Q: A phenylalanine sits on a strand of the Lamprocystis cold-shock protein, in the site that this 77-residue helical minibinder is modelled to cover.

The target is: MLTGTVKIWNADRGVGFIARDDGGHDVSVRFNALMTNGFKALTTGQRVRFLVERGERCPRADRVEPLM

The starting binder is: MSEMAEEIAELIIEILQAERNRDPEFMRMALRRLREKAKNDPKELRSLFEEMKRKEGLGGEYRIAVREIEEVIEELE

How do they meet?

A: The binder's first helix lies across the target's strands, with its I13 and Q17 against that phenylalanine, F17, while its second and third helices reach the edges of the site. Every structure and binding outcome here comes from a prediction model, and none is measured. Each variant is compared with the parent, meaning the best binder so far.

Q: What does L11R do, in the first helix?

A: L11 only grazes the target's R57. With arginine there, computed binding goes down. The variant has no reliable placement on the target, so repulsion between the two arginines is only a possible explanation.

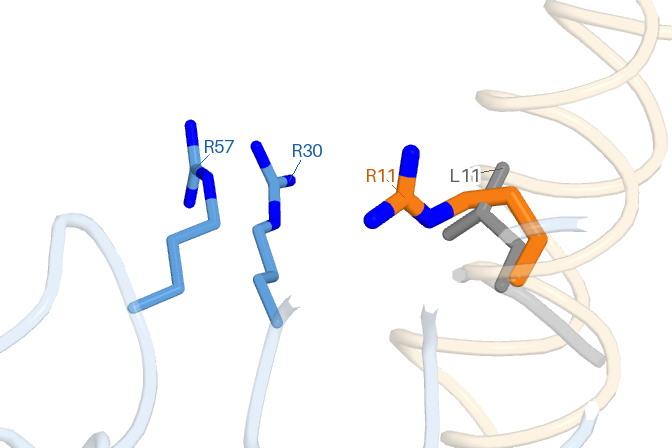
L11R beside the target's R30 and R57, with the old side chain gray, the new one orange and target residues blue. Throughout, dashed lines are the polar contacts of just the one model drawn; the text counts only contacts that most of the models share.

Q: And E14S, one turn along?

A: E14 rests against the target's R57 and C58 and forms a salt bridge with that arginine. The variant is a poorer predicted binder. Its bound position is uncertain, but a short, neutral serine presumably cannot replace the charge pair.

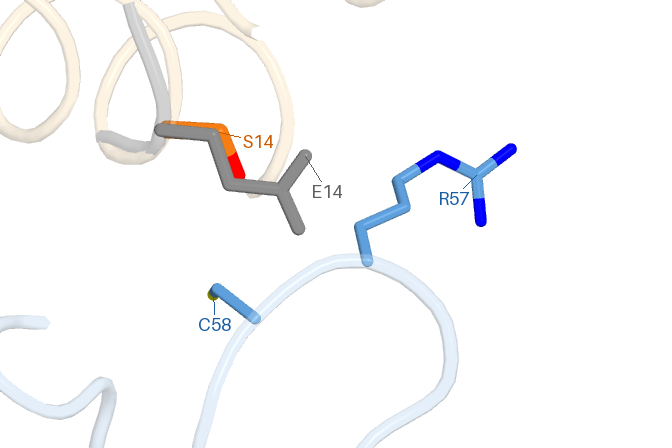
E14S with the target's R57 and C58.

Q: What about N21M?

A: N21, late in the first helix, touches the target's H25 and hydrogen-bonds to the backbone of its D26. Methionine is predicted to destabilize the complex. No clear arrangement emerges, though losing the amide that makes this bond is a plausible cause.

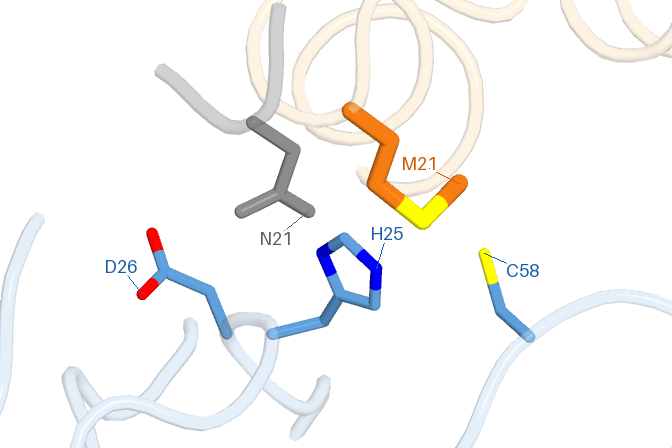
N21M near the target's H25, D26 and C58.

Q: How does R33D fare, in the second helix?

A: R33 lies against the target's R57, putting two positive charges together. Computed binding goes up sharply, and this variant becomes the parent. D33 forms a salt bridge with the target's R57, which loses its contacts with the binder's E10 and F26. Turning repulsion into attraction probably outweighs those losses.

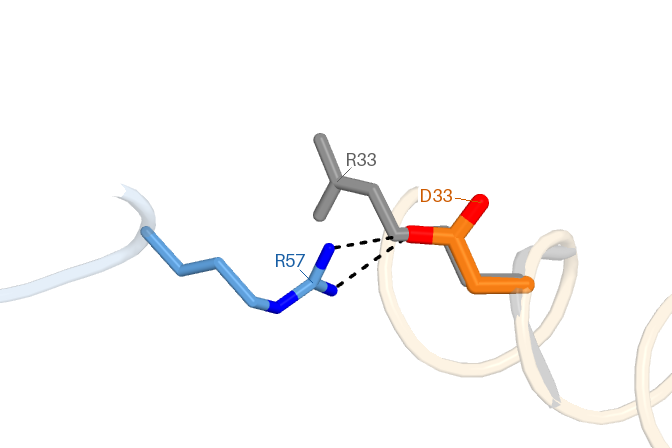
R33D with the target's R57.

Q: On that parent, what happens with R20K?

A: R20, in the first helix, lies against the target's K7, F17 and D26, forming a salt bridge with D26 despite the like charge of K7. The variant is expected to be a much weaker binder, and it cannot be placed with confidence. Since lysine is also positive, arginine's reach or flat guanidinium group seems to matter.

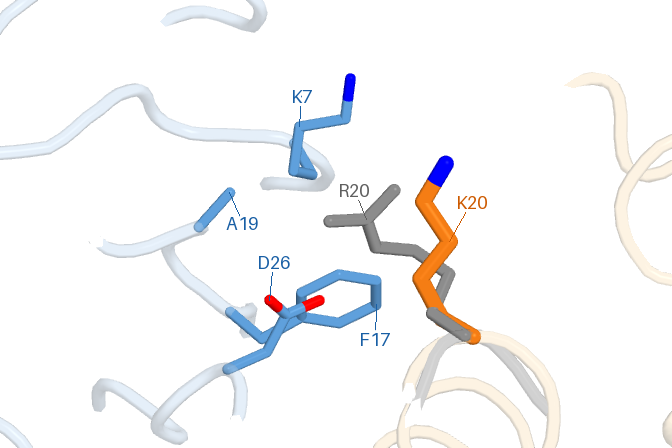
R20K among the target's K7, F17, A19 and D26.

Q: What does L16R bring?

A: L16, also in the first helix, lightly brushes the target's I8 and F17. Computed binding goes down steeply. There is no dependable model of the new contacts, but a charge is probably unwelcome beside those hydrophobic side chains.

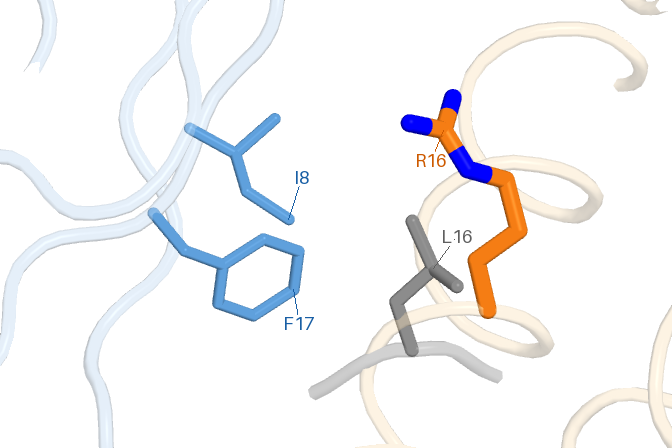
L16R beside the target's I8 and F17.

Q: And K55P, in the third helix?

A: K55 makes a salt bridge with the target's D12. The proline variant is a poorer predicted binder. P55 keeps no consistent contact with the target, and although the binder's M52 now meets the target's N10, its E56 leaves the target's I8. The lost charge pair and proline's tendency to disrupt helices may both contribute.

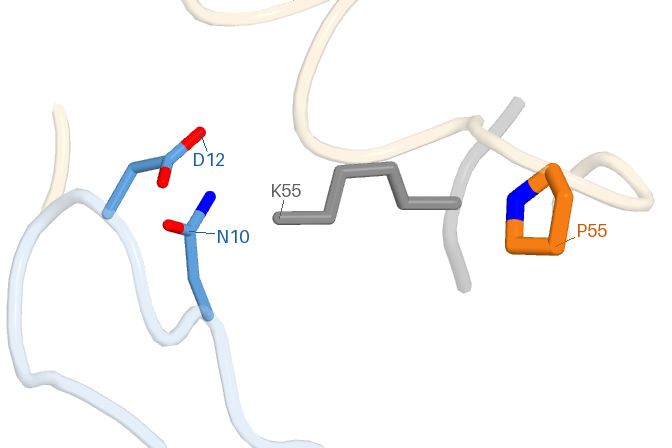
K55P with the target's N10 and D12.

Q: What comes of R20L?

A: The parent's arginine spans the target's K7, F17 and D26. Leucine is predicted to destabilize the complex severely, leaving no well-defined binding mode. It could in principle suit an aromatic ring, but it cannot pair with an aspartate, so hydrophobic bulk alone appears insufficient.

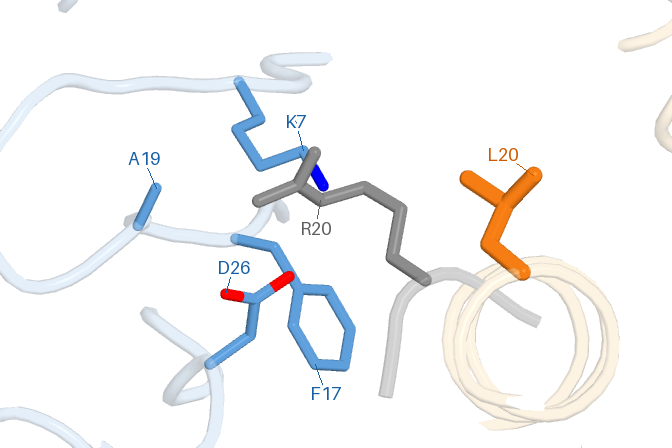
R20L among the target's K7, F17, A19 and D26.

Q: How about E56K?

A: E56, in the third helix, leans on the target's I8. With the charge reversed, the variant is a far poorer predicted binder. Its position on the target is unresolved, and the old contact does not explain so large a loss.

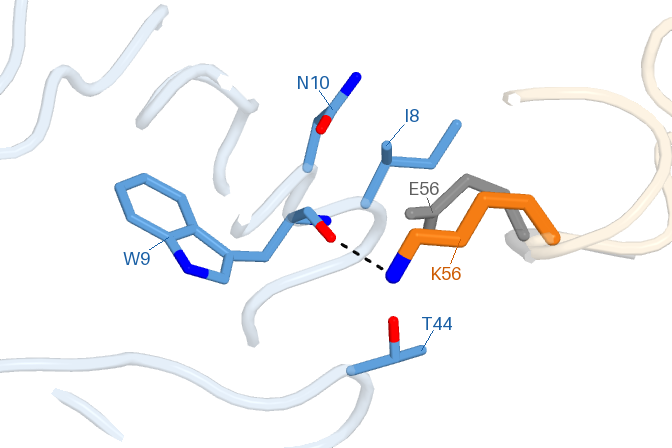
E56K near the target's I8, W9, N10 and T44.

Q: What does A9I/E56Y do?

A: A9, in the first helix, touches the target's R13, while E56 touches its I8. Together the mutations are predicted to stabilize the complex greatly, and both join R33D in the parent. I9 meets the target's N10. Y56 lies along the target's I8, W9 and N10, hydrogen-bonding to N10 and the backbone of W9.

Elsewhere, the binder's M1 reaches the target's D12, and its E6 and E10 engage the target's R13, though some contacts go, including the salt bridge from binder K55. The larger side chains probably fit this strand more closely, but neither mutation can be credited alone.

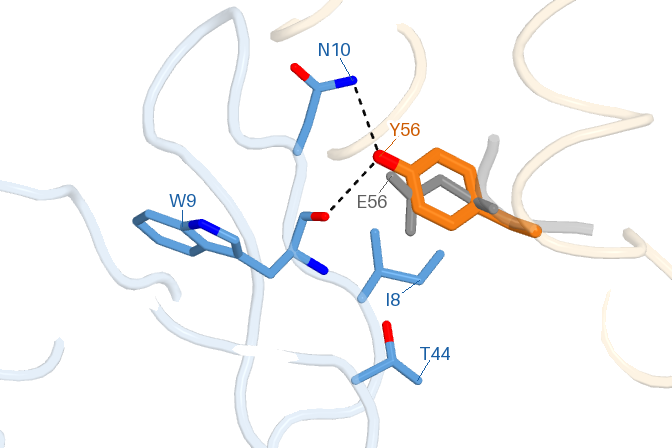
E56Y with the target's I8, W9, N10 and T44.

Q: And E14L/D33N?

A: Both E14 and D33 form salt bridges with the target's R57. Computed binding goes down a long way. L14 makes only glancing contact with the target's C58, N33 has no steady partner, and the bridge from binder E10 to target R13 also disappears. Removing the negative charge around R57 is the likely cause, although the two mutations' shares cannot be separated.

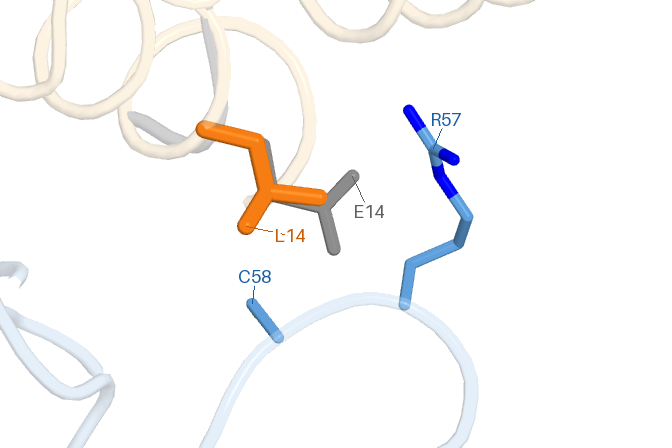
E14L beside the target's R57 and C58.

Q: What happens with R20A?

A: R20 still contacts the target's K7 and F17 and pairs with its D26. The variant is expected to be a far weaker binder. Alanine hardly reaches those residues, and new contacts from the binder's E14 and Y62 do not compensate. Taken with lysine and leucine, this suggests the position needs arginine's combination of length, shape and charge.

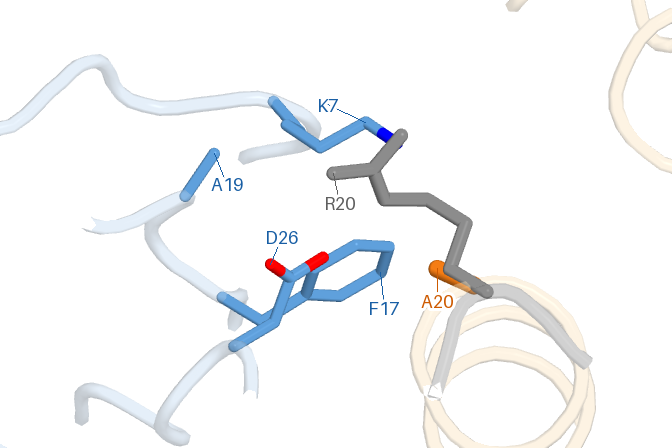
R20A among the target's K7, F17, A19 and D26.

Q: How does N21R/L58M turn out?

A: N21 sits against the target's H25 and D26, bonding to the latter's backbone, while L58, in a binder loop, skims the target's I8. The pair is predicted to destabilize the complex strongly, and no trustworthy structure results. This fits a preference for asparagine at position 21, as N21M suggests, but L58M could also contribute.

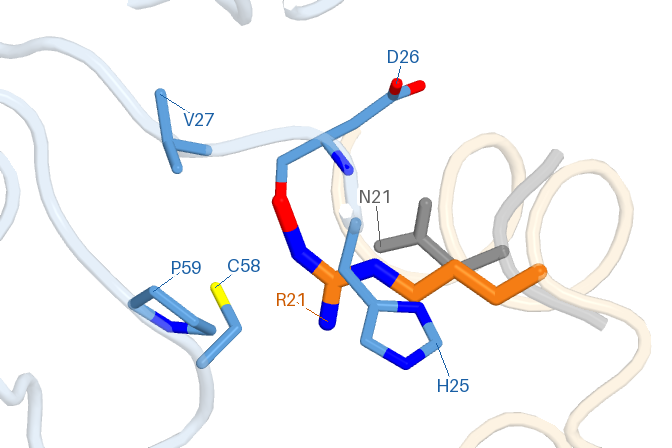
N21R near the target's H25, D26, V27, C58 and P59.

Q: What about E14P?

A: In this parent, E14 pairs with the target's R57. The variant is a much poorer predicted binder, with no settled placement. Proline removes the charge and lacks the backbone hydrogen that a helix uses, so it may also distort the main binding helix.

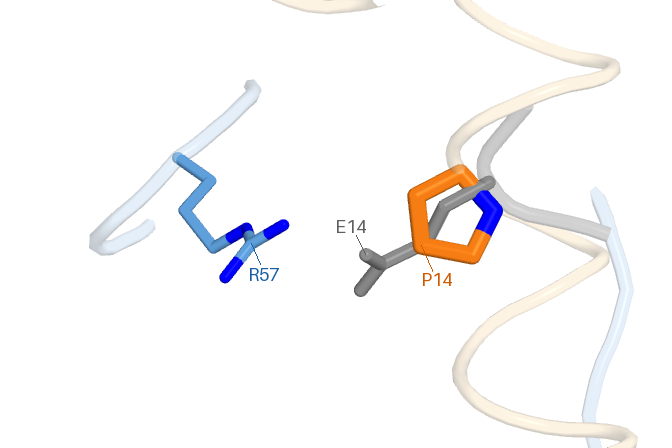
E14P laid onto the earlier design's pose, with the target's R57.

Q: What does E10D do?

A: E10, in the first helix, forms salt bridges with the target's R13 and R30. Computed binding goes up, and E10D is carried forward. Aspartate keeps both bridges, while the binder's E14 and M29 gain contact with the target's R57 and its I13 loses touch with the target's I8. The shorter acid may let the helices settle more favorably against the R57 loop.

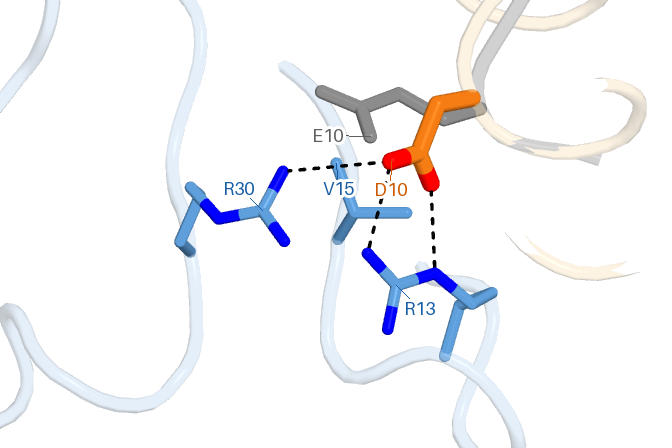
E10D with the target's R13, V15 and R30.

Q: And E6R?

A: E6, early in the first helix, rests on the target's R13. Computed binding is essentially unchanged, so the parent stays. R6 touches the same residue, while the binder's M29 loses contact with the target's R57. Charge seems to matter little at this position.

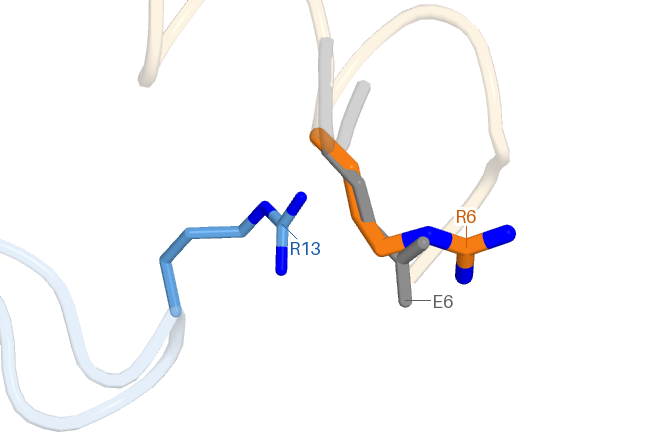
E6R beside the target's R13.

Q: How does Q17D/Y56F fare?

A: Q17 lies against the target's F17 and hydrogen-bonds to the backbone of its D26. Y56 covers the target's I8, W9 and N10, with hydrogen bonds to the last two. The variant is expected to be a much weaker binder, and its bound geometry is unclear. Aspartate lacks glutamine's reach and hydrogen-bond donor, and phenylalanine lacks tyrosine's hydroxyl, so either loss or both could be responsible.

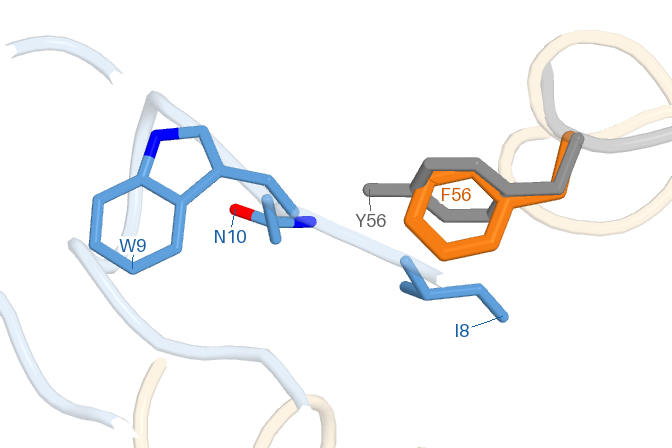
Y56F laid onto the earlier design's pose, with the target's I8, W9 and N10.

Q: Which design comes out best overall?

A: The one carrying A9I/E10D/R33D/E56Y, a far better predicted binder than the start, with a confidently modelled interface.

Its sequence is: MSEMAEEIIDLIIEILQAERNRDPEFMRMALRDLREKAKNDPKELRSLFEEMKRKYGLGGEYRIAVREIEEVIEELE

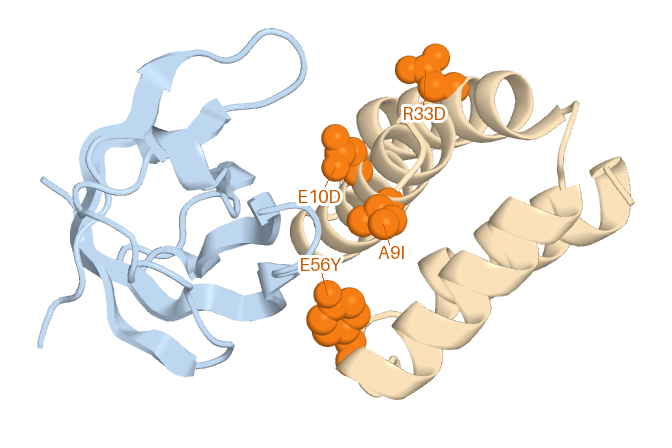
The whole final complex, with the target pale blue, the binder pale orange and side chains that differ from the start as orange spheres.

Q: What does this target want from a binder?

A: The predictions favor a hydrophobic center surrounded by well-matched polar groups. The binder's I13, L16 and Y62 gather around the target's F17. Beside them, the binder's Q17 and N21 offer amides to the backbone of the target's D26, and its R20 both touches F17 and pairs with D26, a role that lysine, leucine and alanine do not appear to fill.

They also favor acids facing the target's arginines: aspartate at binder position 10 for R13 and R30, and glutamate at 14 with aspartate at 33 for R57. Along the target's strand from I8 to N10, they favor binder I9 and Y56 as a pair, with the tyrosine supplying both a ring and hydrogen bonds.

They disfavor positive charge at binder positions 11, 16, 33 and 56, proline at helical positions 14 and 55, and mutations that strip away the acids around the target's R57 or the hydrogen bonds to its backbone.